Side-chain swaps in a minibinder for ribosomal protein uS8

How can a helical protein cover a surface where greasy side chains lie among hydroxyls, charges and exposed backbone? Burying the nonpolar parts is generally favorable, but polar groups that lose their water need new partners. This is the problem posed by a patch of strands and loops on small ribosomal subunit protein uS8 from Psychrobacter arcticus. All structures and outcomes here come from computation, so they are plausible predictions that no experiment has checked.

Target sequence: MSMQDTVGDMLTRIRNAQMANKVSVAMPSSKLRKSIADLLVNEGYVASAVVTEENNNKATLTIVLKYFEGKAVIETIQRFSRPGLRQHRGKDAIPTVKQGMGVAIVSTSQGIMSDRAARAAGIGGEIVAFVA

Starting binder, 84 residues: PDEDEDAKKNKKKIKAANKRREAALKRIKELGFDTSQLDELYKTYMKAIRKAEREGNYKKAAKLMQKIADAYEQDLAIRIYLAQ

Predicted complex (target, then binder):
Amino acid sequence: MSMQDTVGDMLTRIRNAQMANKVSVAMPSSKLRKSIADLLVNEGYVASAVVTEENNNKATLTIVLKYFEGKAVIETIQRFSRPGLRQHRGKDAIPTVKQGMGVAIVSTSQGIMSDRAARAAGIGGEIVAFVA
Amino acid sequence: PDEDEDAKKNKKKIKAANKRREAALKRIKELGFDTSQLDELYKTYMKAIRKAEREGNYKKAAKLMQKIADAYEQDLAIRIYLAQ
């Protein structure tokens, strides 16, 4: 497990929890992880996300997973950009996932947003991950 | 001056959502499914709910209680589906 790729770790935890049909997954909270989780909630891929303070001023992010007819709503979730190989795209080169049926998570100067939102705002950014 | 109308409305929503959660939990136990993951999730959500109540934010507390009730009902449904 590489602590330098906290997004990769987050996505792996989500993927593993879904494969095990778990109710939820928990991980150390960060501004980046919470922003990604909130985007996943807003896009309908997970049911909810909460941050709770622990003893020692540590915060935990808990994500409640979403299933439909026994299958996880997230079919695939893949890290695209990673430490050592960042993948930036201009506004006109933001990829479309599954012909619009999925979402690309884009890190922009205005925060974490979907590919659709980034194109609408006319800004590019780092392509963090694909979700479908 | 009494509690405002929004606070009373949301406290009723909290109560109703918890009844939904308890009903789902009863069904999960009757069917013999393990509840340990839901128990941990409940503890986590109750922390956030109690904080919201202390801050007077009963709308947020109600929303969180509804989310945890939804999670219980979803888990029951998944378990039944997978057991078929």

The binder meets the site with its second and third helices. Each variant is made from, and compared with, the baseline, the best design so far. Residues belong to the binder unless marked as the target's.

Q: Gln37, on helix 2, rests against target Lys22 and hydrogen-bonds to the backbone of target Val23. Does Q37E weaken or strengthen the association?

A: It is predicted to weaken it greatly, leaving no reliable pose. Glutamate lacks the amide's hydrogen-bond donor, which the target backbone may need.

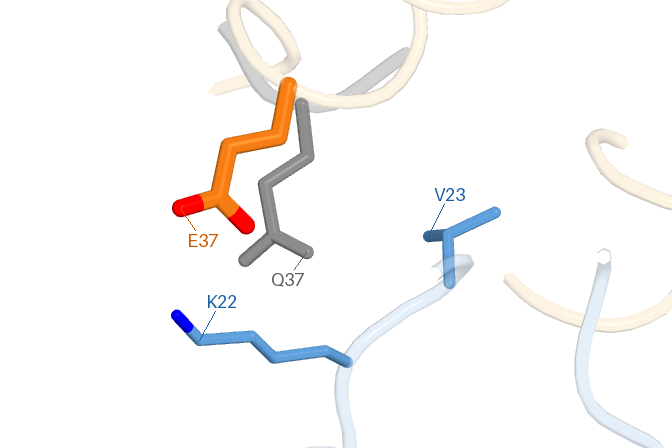
Q37E laid onto the earlier pose, with the old side chain gray, the new one orange, and target Lys22 and Val23 blue. These views use one predicted model apiece and draw its polar contacts as dashes; the description keeps to bonds found in a majority of the models.

Q: Lys8, on helix 1, has no lasting target contact. Does K8P/Q37E, which also replaces the amide beside target Val23, improve recognition?

A: No, predicted recognition worsens sharply, and the binder's placement is uncertain. Q37E did this alone, so little can be said about proline.

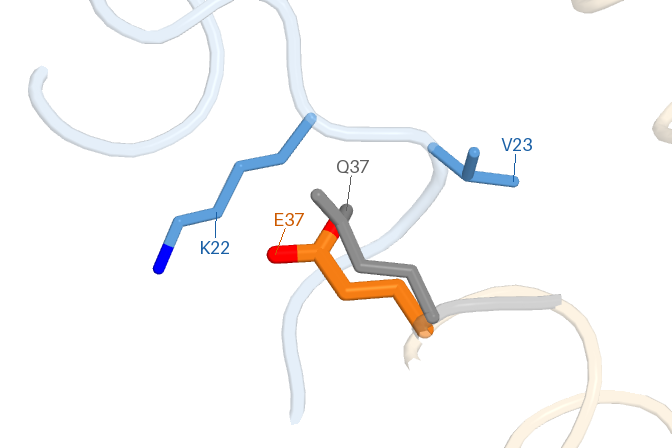
Q37E from K8P/Q37E, laid onto the earlier pose beside target Lys22 and Val23.

Q: On helix 3, Leu64 grazes target Val50 and Ile78 lies against target Tyr67. Does L64I/I78R help or hurt?

A: Neither, by prediction, so the baseline stays. Ile64 makes no steady contact, while Arg78 keeps target Tyr67 and hydrogen-bonds to the backbone of target Asn21. Tyr45 gains contact with target Thr62, but Gln74 and Leu82 lose packing, so gains and losses may cancel.

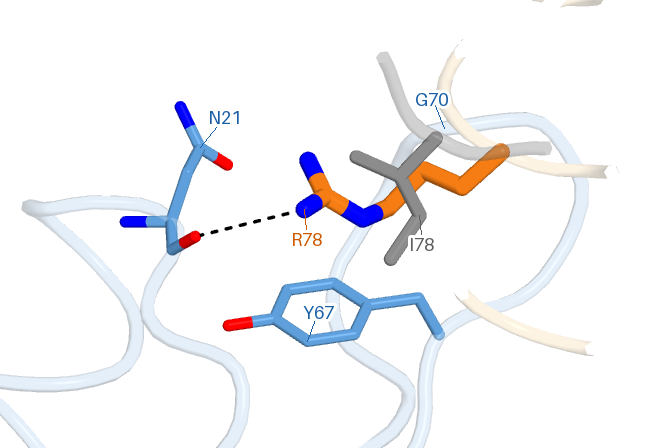
I78R with target Asn21, Tyr67 and Gly70.

Q: Neither Asp4 on helix 1 nor Ala48 on helix 2 steadily touches the target. Is D4P/A48H positive, negative or null for affinity?

A: Positive, the prediction says, and both swaps enter the baseline. His48 reaches target Val50 and hydrogen-bonds to target Thr52, while Pro4 stays out of contact. A ring with polar nitrogens plausibly suits this mixed patch of strand, though neither swap is tested alone.

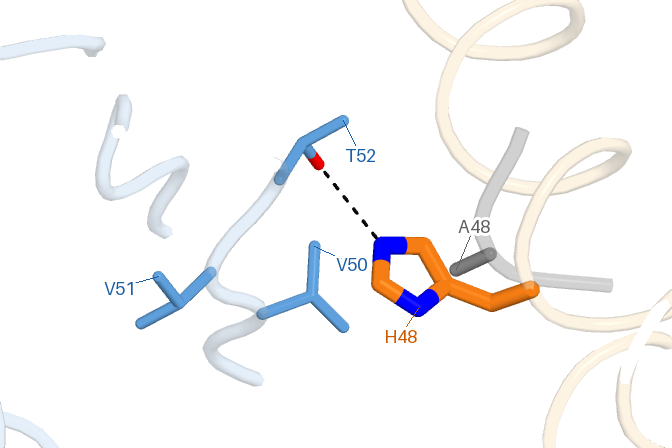
A48H with target Val50, Val51 and Thr52.

Q: Ile78 now touches target Asn21 and Tyr67. Does I78H weaken or strengthen the association?

A: It weakens the modelled association severely. No dependable pose emerges, so there are no contacts to explain why.

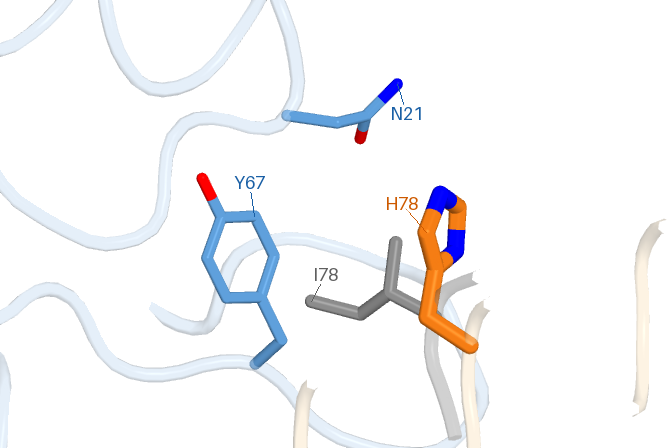
I78H laid onto the earlier pose, with target Asn21 and Tyr67.

Q: Lys67, on helix 3, leans on target Ser48. Does K67Q improve recognition?

A: Yes, predicted recognition improves, and the swap is kept. Gln67 touches the same serine, and Leu41 gains contact with target Ser24. A neutral amide may be easier than a charge to shelter against this strand.

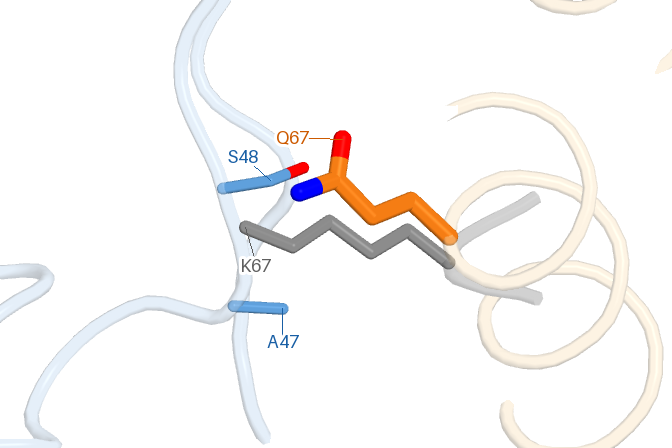
K67Q with target Ala47 and Ser48.

Q: Ala71, on helix 3, only brushes target Val23 and Val64. Does A71R help or hurt?

A: It hurts badly in the prediction, which yields no trustworthy pose. There is probably too little room by these valines for a long, charged side chain.

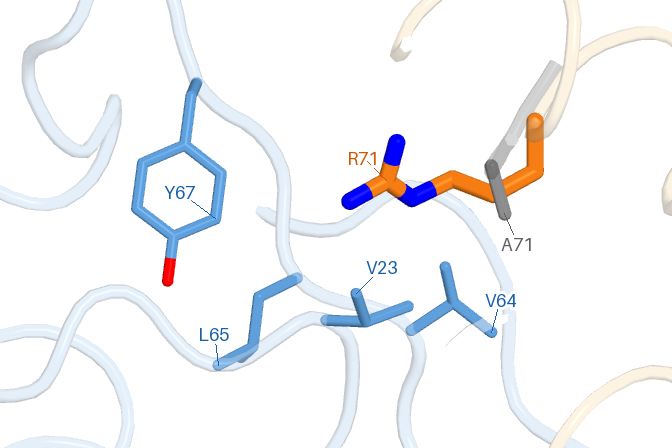
A71R with target Val23, Val64, Leu65 and Tyr67.

Q: Leu41, on helix 2, nestles against target Val23, Ser24 and Val64, while Tyr81, on helix 3, covers target Glu69 and Gly70. How does L41I/Y81R rate for affinity?

A: Strongly negative, as computed, with no settled placement. Isoleucine branches closer to the backbone and arginine gives up the aromatic ring, so either could spoil the fit.

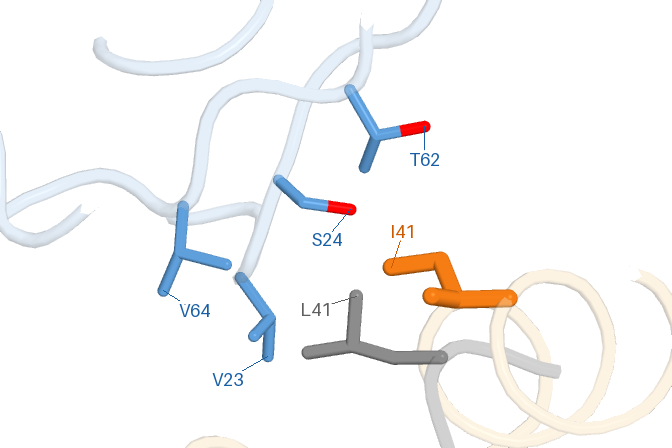
L41I with target Val23, Ser24, Thr62 and Val64.

Q: With those same contacts at stake, does L41Y/Y81H weaken or strengthen the association?

A: It is expected to weaken it greatly, and the pose is again uncertain. Tyr41 may crowd the target's valines, or His81 may cover the loop poorly; the effects cannot be separated.

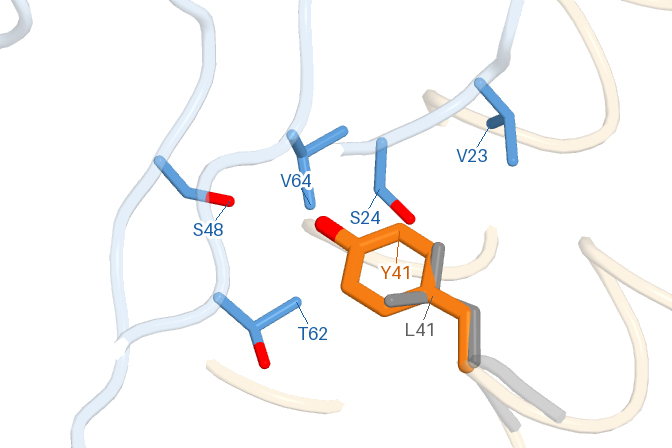
L41Y laid onto the earlier pose, with target Val23, Ser24, Ser48, Thr62 and Val64.

Q: In the present baseline, Gln37 touches target Lys22 without a steady backbone hydrogen bond. Does Q37E improve recognition here?

A: No, predicted recognition is far worse. Glu37 forms a salt bridge with target Lys22, but Leu41 leaves target Val23 and Leu82 leaves target Asn21. The ion pair may not repay the lost packing and the cost of drawing a charge out of water.

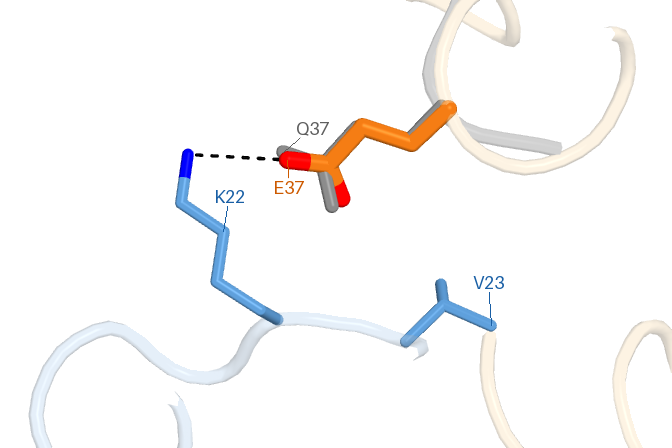
Q37E with target Lys22 and Val23.

Q: Asp75, on helix 3, skims target Val23. Does D75I help or hurt?

A: It hurts predicted binding a great deal. Ile75 settles against that valine, while Leu41 loses target Ser24. These small changes do not explain so large a drop.

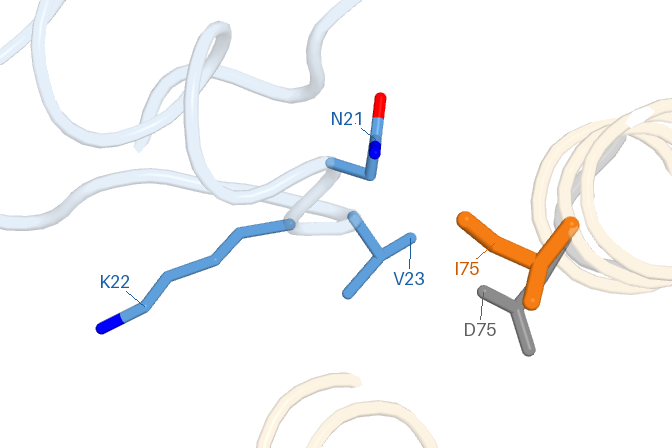
D75I with target Asn21, Lys22 and Val23.

Q: Gln74, on helix 3, hydrogen-bonds to the target backbone at Leu65 and Tyr67 and lies along target Lys66 and Tyr67. Is Q74L positive, negative or null for affinity?

A: Very negative, by prediction, and no convincing pose remains. Leucine cannot make those hydrogen bonds and probably leaves the loop's backbone without a partner.

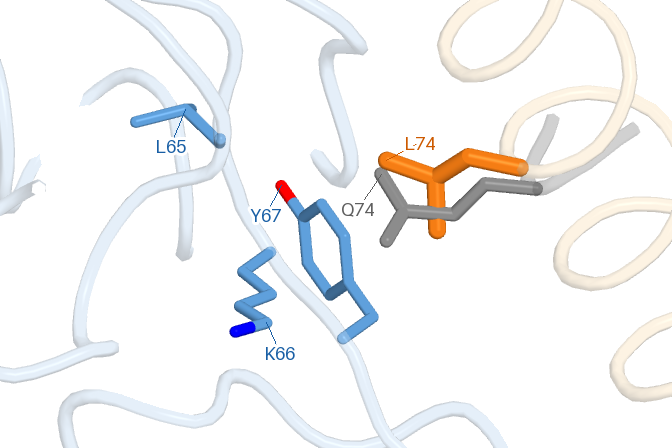
Q74L with target Leu65, Lys66 and Tyr67.

Q: Leu38, on helix 2, sits against target Val23. Does L38Y weaken or strengthen the association?

A: It weakens the computed association sharply. Tyr38 keeps the valine, Asp75 joins it there, and His48 hydrogen-bonds to the backbone of target Val51, while Leu82 loses target Asn21. The contacts offer no clear reason for the decline.

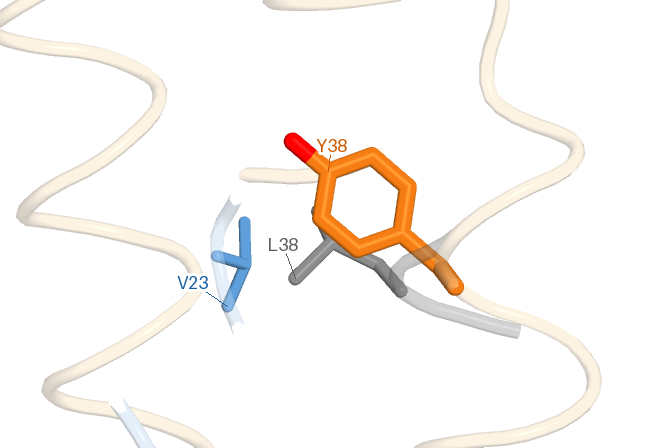
L38Y with target Val23.

Q: Ala71 lies just within reach of target Val23 and Val64. Does A71Y improve recognition?

A: No, modelled recognition worsens greatly, and the binder cannot be placed reliably. Since neutral tyrosine fares like arginine, bulk is the likely shared problem.

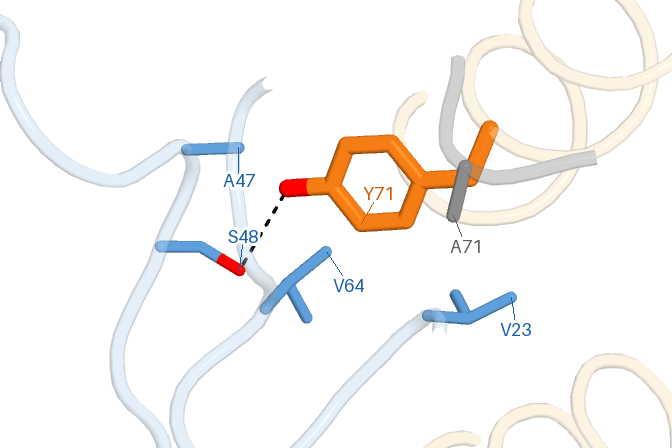
A71Y with target Val23, Ala47, Ser48 and Val64.

Q: Ile78 rests on target Tyr67 in the baseline that now carries Gln67. Does I78H help or hurt?

A: It helps predicted binding and joins the baseline. His78 hydrogen-bonds to target Asn21 and lies against target Tyr67 and Gly70. Gln37 and Asp75 gain packing with target Val23, while Leu41 loses target Val23 and Ser24. The same swap fares far worse before K67Q, so its effect appears to depend on background, in a way the contacts do not explain.

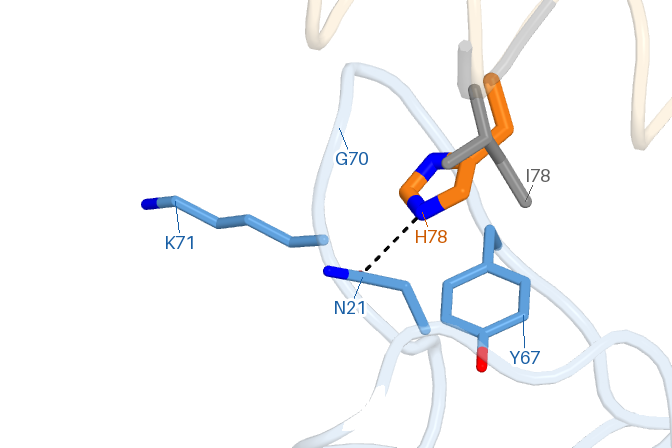
I78H with target Asn21, Tyr67, Gly70 and Lys71.

Q: His78 spans target Asn21, Tyr67 and Gly70. How does H78L rate for affinity?

A: About null, as predicted, so histidine stays. Leu78 keeps the packing but loses the hydrogen bond, while Arg79 bonds to the backbone of target Asn21. Either that compensates, or the histidine's bond matters little.

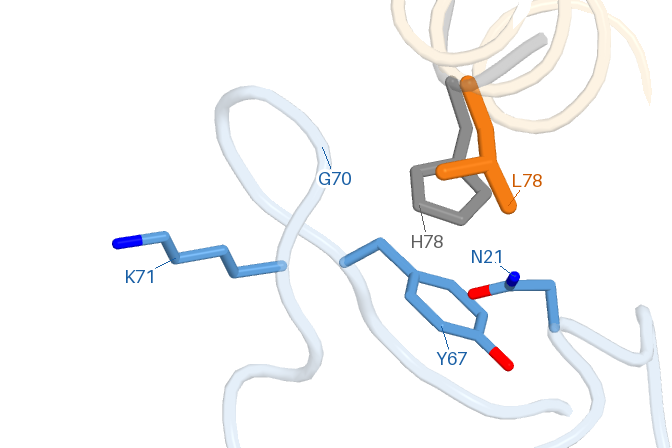
H78L with target Asn21, Tyr67, Gly70 and Lys71.

Q: Gln37 now touches target Lys22 and Val23 and hydrogen-bonds to the valine's backbone. Does Q37L weaken or strengthen the association?

A: It is predicted to weaken it severely, with no credible pose. Together with the glutamate variants, this suggests a need for a polar but uncharged side chain.

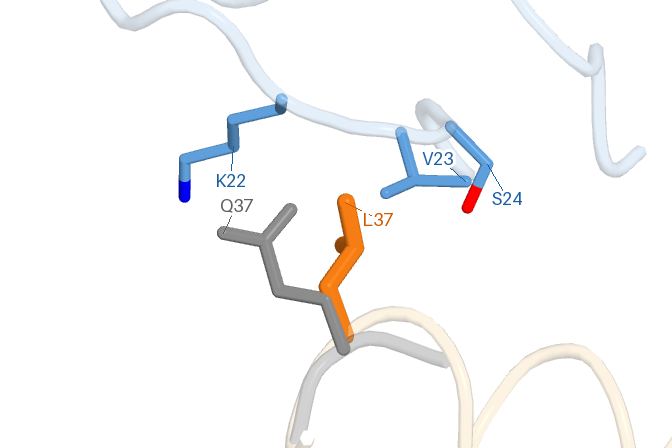
Q37L laid onto the earlier pose, with target Lys22, Val23 and Ser24.

Q: Leu41 contacts target Val64, and Gln67 contacts target Ser48. Does L41W/Q67H improve recognition?

A: No, predicted recognition is much worse. Trp41 keeps target Val64 and hydrogen-bonds to target Ser24, while His67 hydrogen-bonds to target Ser48 and spreads over the neighboring strand residues. The pose shifts, bringing Tyr45 to target Thr62 and Leu64 to target Val50, but Gln37 loses its hold on target Lys22 and Val23. That loss may outweigh the gains, though neither swap can be blamed alone.

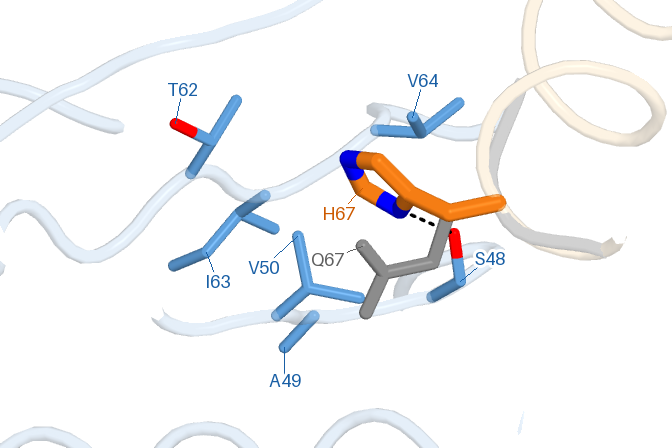
Q67H, with the old binder laid onto the new pose near target Ser48, Ala49, Val50, Thr62 and Val64.

The best design overall is D4P/A48H/K67Q/I78H, which is predicted to bind far better than the start and has a confidently modelled interface.

Final sequence: PDEPEDAKKNKKKIKAANKRREAALKRIKELGFDTSQLDELYKTYMKHIRKAEREGNYKKAAKLMQQIADAYEQDLAHRIYLAQ

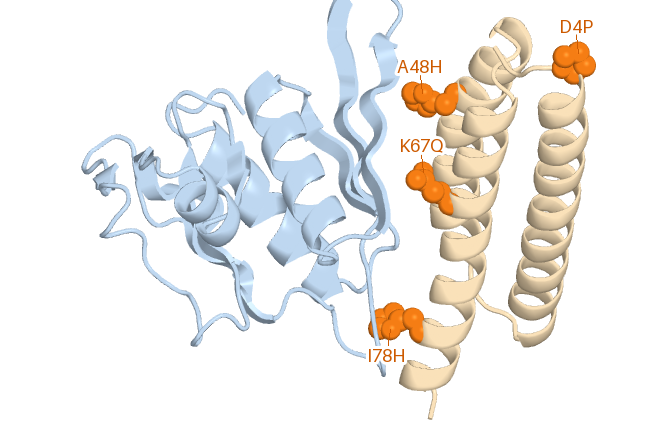
The final complex, with the target pale blue, the binder pale orange, and side chains that differ from the start as orange spheres.

The predictions favor a nonpolar center bordered by uncharged hydrogen-bonding side chains. Leu38, Leu41 and Tyr45 cover the target's Val23, Val64 and Val50, with Tyr45 also bonding to target Ser48. Gln37 and Gln74 offer amides to the backbone of the target's loops, and glutamine is preferred to lysine at binder position 67. His48, favored in company with Pro4, extends the interface to target Thr52. At position 78, histidine or leucine suits target Tyr67 and Gly70 when Gln67 is present, while Tyr81 and Leu82 cover the adjoining loops.

The predictions argue against bulk at binder position 71, glutamate or leucine at 37, tyrosine at 38, and greasy replacements for Gln74 or Asp75. Leu41 and Tyr81 seem best kept, although they are changed only in paired swaps. Added contacts are a poor guide on their own, especially when they cost an existing hold on the target's backbone.